Editing a nanobody against a DUF3211 protein

The target was a DUF3211 domain-containing protein from Sulfolobaceae.

Target sequence: MSQIPRVSYIIEKIEPMVINFRIEDENITVRIFLIPIAVYSQDINNITPIVRVVMAVDTDKPRLGELCNPAKMVSHRAFIPSINEVNEGGTVIKVNEKKFLLKLKITNINVYTDLRDELGNPCVNISWILLTTAE

Starting nanobody, numbered sequentially along the chain: QVQLVESGGGLVQAGGSLRLSCAASGFTNDNLWIHWYRQAPGKEREWVAAIDWRTGGTHYADSVKGRFTISRDNAKNTVYLQMNSLKPEDTAVYYCNVNEMVTPSAFQEYWGQGTQVTVSS

Predicted starting complex, target first:
């Protein structure tokens, strides 16, 4: 039972998180856009944003393979990448006159280079949490 | 906000049965693959079963085939693991795991907190 009201907000900036890494001579980039779709707040100093993400996987060595399917992930090797570079990005919203920074913290990332989408990108499986800070 | 809540764990004698539930909410689409994993003390986490939410297709680890059944109830947004003919080796914390497709090559992964299953001899 929710008693927290929905509030209006303005999206001021969406900067994607950008994660670069290499697995077996393949350079892979994951871009994650954090999109607010609603904001709830009981107290103007504390908000509960509801978000969706858009993710894009890119590779310098696209190749065909078995199609990406989470049921197949259990039977294929998972790589935990050594992250070369992270642009943390973030999404800035304004609720009334107060700004909040929404960011993702990645808690796990697995890459399956033997599984590919139809564009030749490797499969990526990501866990994350949402961090919200007032500015 | 995505939430996964497991329930149904407990203590049972060998040869008995339990049904685990994973109530799933807050997902933005139905391109979901729901898995059960388990982890016994001192061992690595082990995959048990999976169901494709959209198609109903099921998959099982060899160690549980014929004894465990994964199923879904779309109306309740719940996945079940029916565990029959339980053995002491099935003792573990059982975790619900979801892969939500974001694009054909990128999935968000979610984990529940787990529910304890203990099978006594």
């Amino acid at each position: 039972m929710s008693q927290i009201p929905r509030v209006s907000y303005i999206i001021e900036k969406i900067e994607p998180m950008v994660i670069n890494f290499r697995i077996e001579d393949e350079n892979i980039t994951v871009r994650i856009f954090l999109i607010p779709i609603a904001v709830y707040s009981q107290d103007i100093n504390n908000i509960t944003p509801i978000v969706r993400v858009v993710m894009a996987v890119d590779t310098d060595k696209p190749r065909l393979g078995e199609l990406c399917n989470p049921a197949k992930m259990v039977s294929h090797r998972a790589f935990i990448p050594s992250i070369n570079e992270v642009n943390e990005g973030g999404t800035v919203i304004k609720v009334n006159e107060k700004k909040f920074l929404l960011k993702l913290k990645i808690t796990n990332i697995n890459v399956y280079t033997d599984l590919r989408d139809e564009l030749g990108n490797p499969c990526v499986n990501i866990s994350w949490i949402l961090l919200t800070t007032a500015e | 906000q995505v939430q996964l809540v497991e329930s149904g764990g407990g203590l049972v004698q060998a040869g008995g049965s339990l049904r685990l539930s994973c109530a799933a909410s807050g997902f933005t689409n139905d391109n979901l693959w729901i898995h059960w994993y388990r982890q016994a003390p001192g061992k690595e986490r082990e995959w048990v079963a999976a169901i494709d939410w959209r198609t109903g297709g099921t998959h099982y680890a060899d160690s549980v085939k014929g004894r465990f059944t994964i199923s879904r109830d779309n109306a309740k947004n719940t996945v079940y693991l029916q565990m029959n003919s339980l053995k002491p080796e099935d003792t573990a914390v059982y975790y619900c795991n979801v892969n939500e497709m974001v694009t054909p090559s990128a999935f968000q992964e979610y984990w529940g907190q787990g529910t304890q299953v203990t099978v006594s001899s």

All structures here were computed, and all effects on binding were predicted from those modelled interfaces rather than measured.

The first step put alanine in place of Thr103 and arginine in place of Phe107, both in the binder's CDR3. Predicted binding fell, and the starting design remained the baseline. Thr103 had only grazed the target's Met55, whereas Phe107 had rested on target Cys68, Pro70, Met73 and Asn125, with backbone hydrogen bonds to Val124 and Ile126. The variant could not be placed reliably. Charged arginine seemed ill suited to that largely nonpolar patch, though the two edits were not separated.

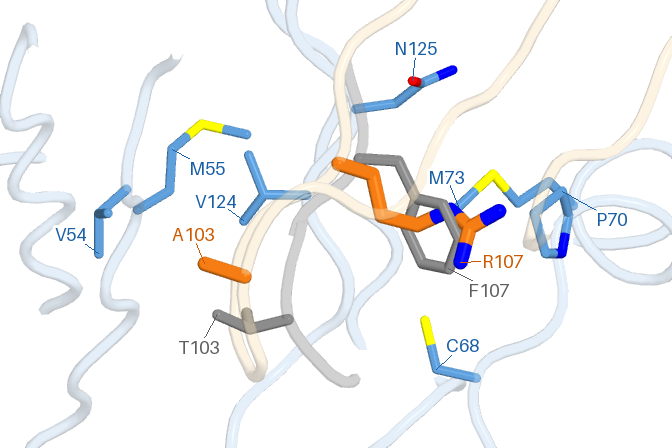
Arg107 and Ala103 overlaid on the earlier pose near target Met55, Cys68, Pro70 and Met73, with old side chains gray, new ones orange and target residues blue. Throughout, dashed lines are the polar contacts of just the one model drawn; a bond that most other predictions lack is treated as absent in the text.

Next came valine in place of Pro104 in CDR3, which the model estimated would diminish binding. The proline had only brushed target Cys68 and Asp117, yet without it no dependable pose emerged. Proline restricts the backbone, so its role may have been to shape the loop. The edit was dropped.

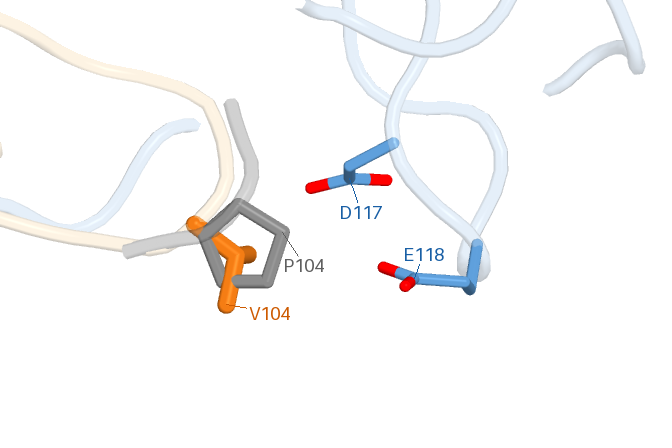
Valine in place of Pro104, beside target Asp117 and Glu118.

Isoleucine in place of Val102, also in CDR3, boosted predicted binding and entered the baseline. Both side chains lay against target Val54 and Met55, and the extra carbon plausibly filled that hydrophobic contact better. Elsewhere, binder Ser105 gained a contact with target Val57, and the backbone of binder Gly26 formed a hydrogen bond to target Arg52.

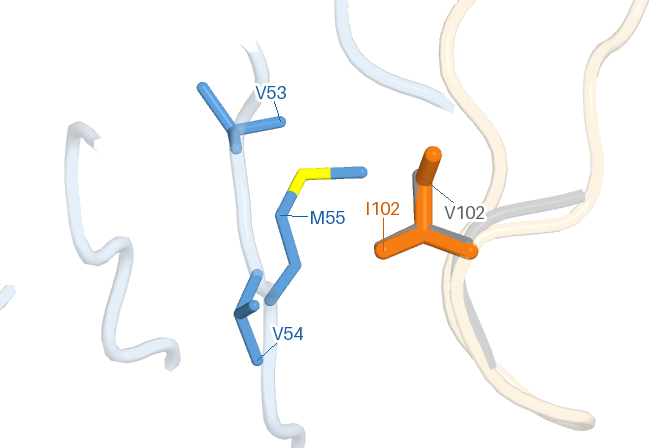
Isoleucine in place of Val102, beside target Val53, Val54 and Met55.

With threonine in place of Ile102, methionine in place of Ser105 and valine in place of Phe107, predicted affinity sank far below the baseline. The model found no convincing pose, and all three CDR3 edits were discarded. Ser105 had hydrogen-bonded to target Asp117, which methionine's side chain could hardly replicate, while the other edits shrank hydrophobic side chains at the interface. Any of these could have contributed.

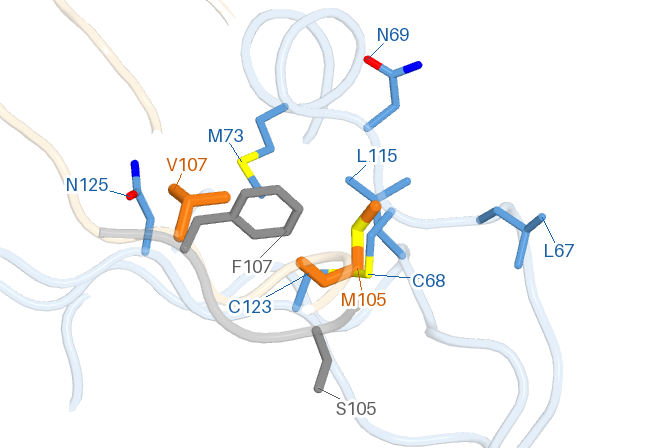
Met105 and Val107 overlaid on the earlier pose, near target Cys68, Met73, Cys123 and Asn125.

After histidine was put in place of Ala50 in CDR2, predicted binding was essentially unchanged. The larger residue leaned on target Ala71, which the alanine had scarcely reached, and binder Phe107 gained a contact with target Cys123. However, binder His59 lost its own contact with Ala71, so one histidine seemed simply to replace the other. Ala50 stayed.

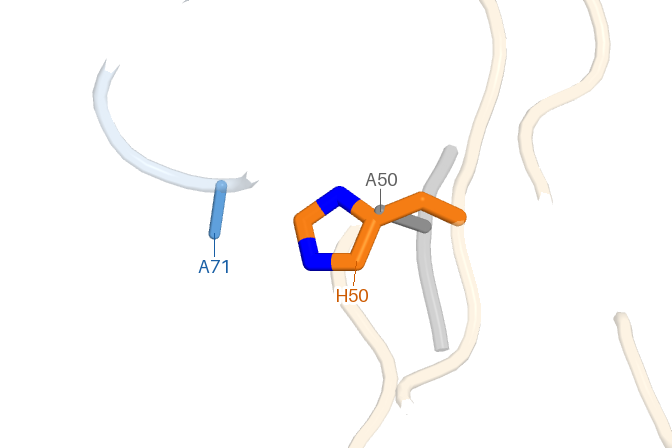
Histidine in place of Ala50, beside target Ala71.

The model estimated that leucine in place of His59, in CDR2, made little difference to binding. Leucine sat against target Ala71 just as histidine had, suggesting that this small helical residue could accept either an aliphatic or an aromatic neighbor. The baseline kept His59.

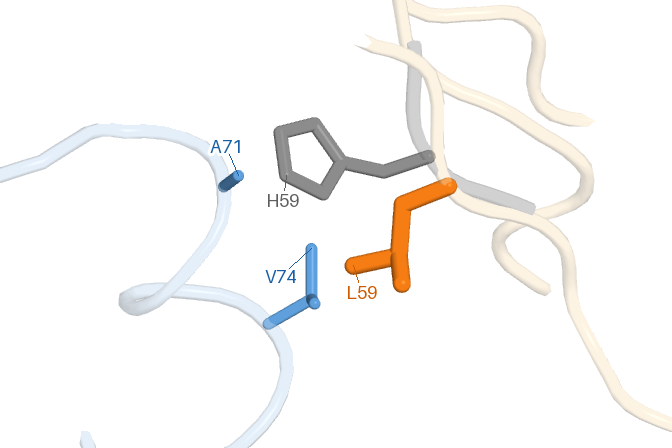
Leucine in place of His59, near target Ala71 and Val74.

What glycine in place of Gln108 did in CDR3 was boost predicted binding, and it was carried forward. The glutamine had lain against target Trp128 and hydrogen-bonded to it, whereas glycine only skimmed target Asn125, Ile126 and Trp128. Binder Tyr110 now settled onto Trp128, although the bond from binder Gly26 to target Arg52 disappeared. Removing a side chain may have made room for a more favorable meeting of aromatic rings.

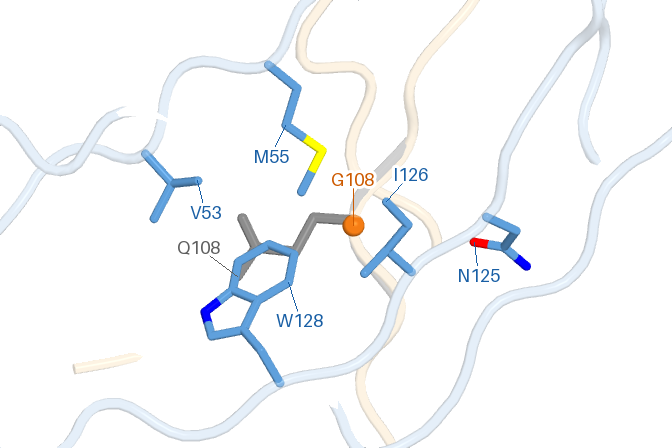
Glycine in place of Gln108, near target Asn125, Ile126 and Trp128.

With tyrosine in place of His59 and serine in place of Thr103, predicted affinity rose, and both edits joined the baseline. Tyrosine kept the contact with target Ala71, and serine, like threonine, hardly reached target Met55. These unchanged contacts did not explain the gain or show which edit supplied it.

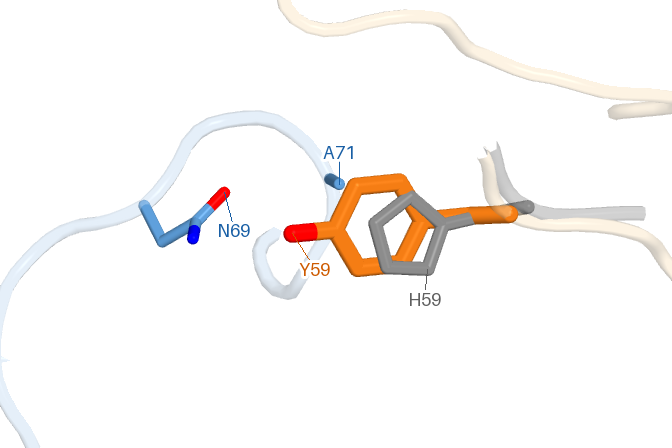
Tyrosine in place of His59, near target Asn69 and Ala71.

After asparagine was put in place of Ser105, predicted binding stayed about level. Asparagine preserved the hydrogen bond to target Asp117 and the backbone pairing with Val124, and it added a contact with Cys123 and a hydrogen bond to the backbone of Pro122. It gave up the contact with target Val57, however, and binder Tyr110 left target Trp128. Gains and losses apparently cancelled, and Ser105 stayed in the baseline.

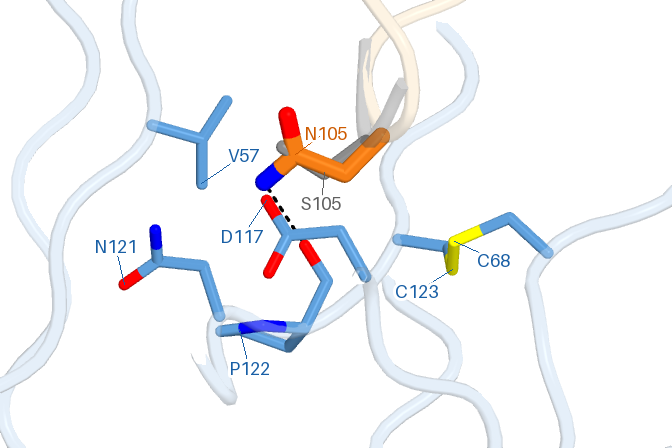
Asparagine in place of Ser105, near target Val57, Asp117, Pro122 and Cys123.

The model estimated that leucine in place of Ala106, in CDR3, greatly diminished binding. Alanine had rested on target Met55, and leucine reached Val57 and Val124 as well. The wider contact did not account for the loss. Leucine may have been too long for a site flanked by binder residues whose backbones paired with the target, and it was not kept.

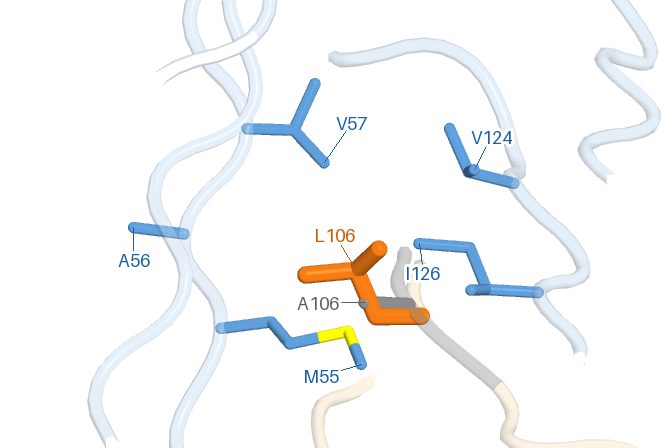
Leucine in place of Ala106, among target Met55, Val57, Val124 and Ile126.

Methionine in place of Ser105, together with serine in place of Glu109 in CDR3, sharply reduced predicted binding and left the pose uncertain. Glu109 had hydrogen-bonded to target Asn125 and Ser127 and paired its backbone with Ile126. Serine was perhaps too short to reach the same partners, while methionine again removed the hydroxyl facing target Asp117. The blame could not be divided, and neither edit was kept.

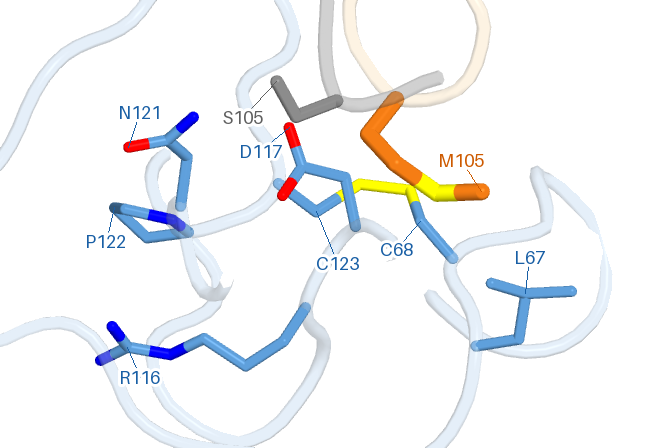
Methionine in place of Ser105, near target Asp117, Asn121, Pro122 and Cys123.

With lysine in place of Ser105 and phenylalanine in place of Glu109, predicted affinity fell far below the baseline. Lysine might in principle have paired with target Asp117, but no trustworthy pose was found. Its length, or the loss of glutamate's hydrogen bonds to target Asn125 and Ser127, could have been responsible. Both edits were set aside.

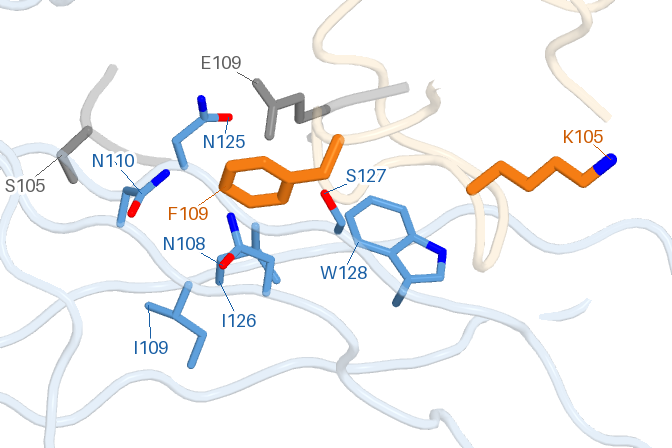
Lys105 and Phe109 overlaid on the earlier pose, with target Asn108, Asn125, Ser127 and Trp128 drawn.

After lysine was put in place of Tyr59, predicted binding declined. Tyrosine's packing against target Ala71 gave way to a hydrogen bond with that residue's backbone. Binder Trp33 gained a contact with Ala71, and binder Phe107 with target Asn125, but these did not compensate. Histidine, leucine and tyrosine had all lain against Ala71, suggesting that covering it mattered more than bonding to it. Tyr59 stayed.

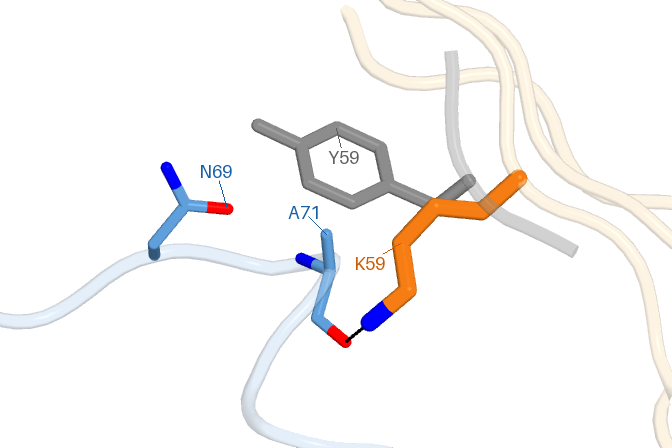
Lysine in place of Tyr59, near target Asn69 and Ala71.

The model estimated that alanine in place of Ser103 diminished binding, so serine was retained. Both only grazed target Met55. Binder Ser105 and Phe107 gained contacts with target Asn121 and Cys123 respectively, while binder Tyr110 lost target Trp128. The hydroxyl may have helped set the loop's shape, though no direct contact showed this.

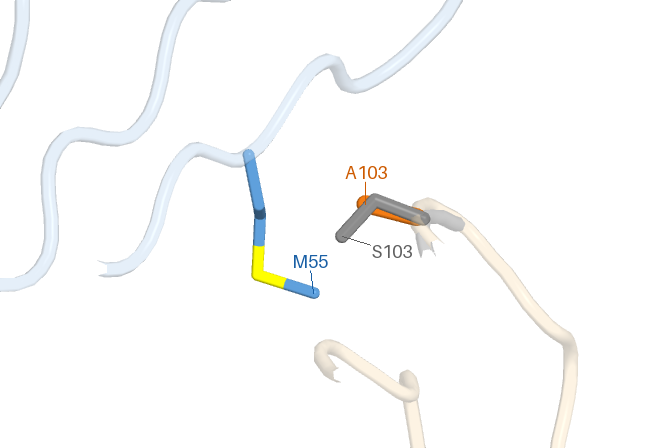
Alanine in place of Ser103, near target Met55.

The next step combined leucine in place of Arg54 in CDR2, asparagine in place of Ser105 and valine in place of Ala106. Together they boosted predicted binding and became the baseline. Binder position 54 had no stable target contact before or after. Asn105 hydrogen-bonded to the backbones of target Val57 and Pro122, now packing on Asp117 without bonding to it, and kept its pairing with Val124. Val106 covered target Met55 and Val57, while binder Glu109 lost its contacts with target Asn125. Valine, shorter than leucine and well suited to extended backbones, may have fitted where leucine had not. Asparagine alone had been neutral, but no single edit could be credited.

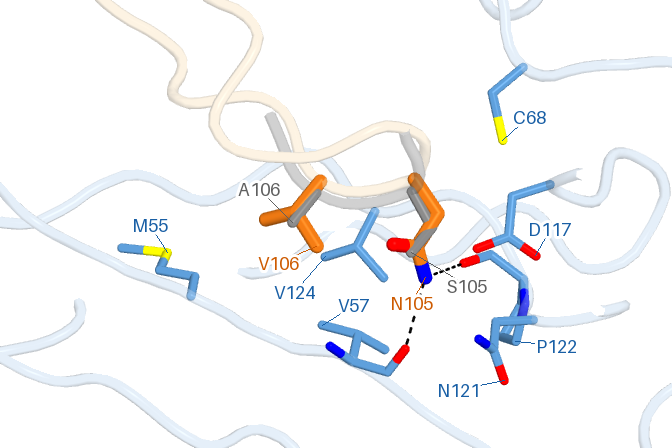
Asn105 and Val106 near target Met55, Val57, Asp117, Pro122 and Val124.

With threonine in place of Ile34 in CDR1, predicted affinity slipped below the baseline, and the edit was dropped. Neither residue made lasting contact with the target, so the contacts offered no explanation. This position usually points into a nanobody's core, where a smaller, polar residue might have unsettled the neighboring Trp33 and His35, which both rested on target Pro70.

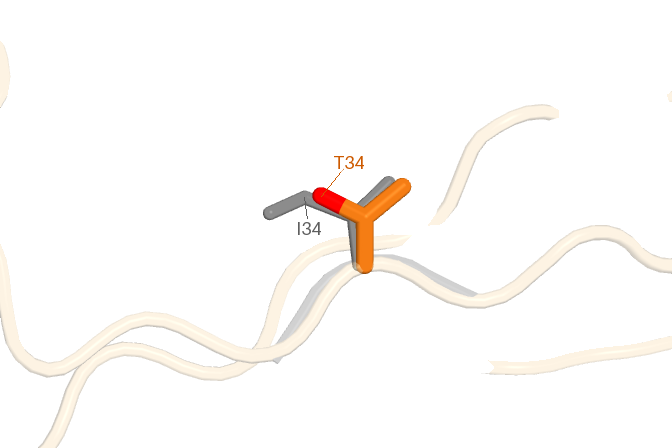
Threonine in place of Ile34, with no target residue close enough to draw.

After aspartate was put in place of Gly108, predicted binding dropped steeply, and glycine was kept. The aspartate formed a salt bridge with target Arg52, but the pose shifted. Binder Asn105 and Val106 both lost their hold on target Val57, and binder Tyr110 left target Trp128. The new charge pair apparently came at the expense of the loop's wider fit.

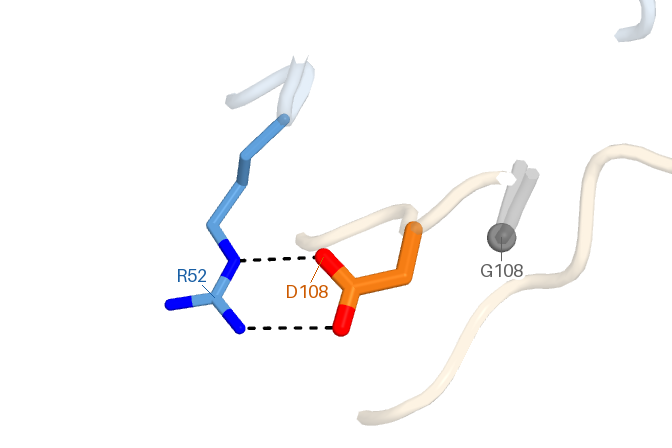
Aspartate in place of Gly108 beside target Arg52, with the old binder overlaid on the new pose.

The best design overall was the baseline from the fifteenth step, carrying Leu54, Tyr59, Ile102, Ser103, Asn105, Val106 and Gly108. It was predicted to bind far better than the start, with a confidently modelled interface.

Final sequence: QVQLVESGGGLVQAGGSLRLSCAASGFTNDNLWIHWYRQAPGKEREWVAAIDWLTGGTYYADSVKGRFTISRDNAKNTVYLQMNSLKPEDTAVYYCNVNEMISPNVFGEYWGQGTQVTVSS

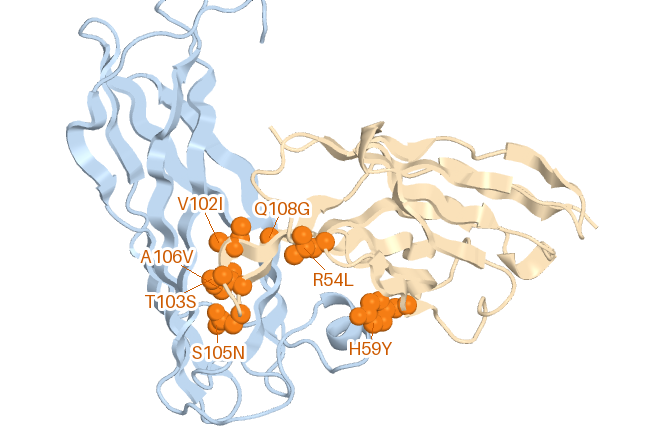
The whole final complex, with the target pale blue, the binder pale orange and side chains that differ from the start shown as orange spheres.

The predictions favored a CDR3 that paired its backbone with target Val124 and Ile126 through binder positions 105, 107 and 109. Around that pairing they favored compact, branched hydrophobic residues: Ile102 against target Met55 and Trp128, and Val106 against Met55 and Val57. Position 105 suited a short polar residue, either serine or asparagine, and glycine at 108 went with Tyr110 lying on target Trp128. Phe107, covering target Cys68, Pro70 and Met73, and Glu109 appeared worth preserving, although neither was changed alone. Pro104, Ser103 and Ile34 were preferred to their single replacements despite little or no target contact.

On the target's helix, the predicted interface relied on rings: binder Trp33 and His35 against Pro70, Trp47 against Val74, and Tyr59 against Ala71. Binder Asn99 also touched Pro70 and hydrogen-bonded to target Asn125, while binder Thr28 rested on target Arg52.

The predictions disfavored leucine at binder position 106, aspartate at 108, lysine at 59, and every combination with a long side chain at 105. An added contact or salt bridge was no guarantee of better predicted binding, and the designs that fared best kept CDR3 seated along the target's strand.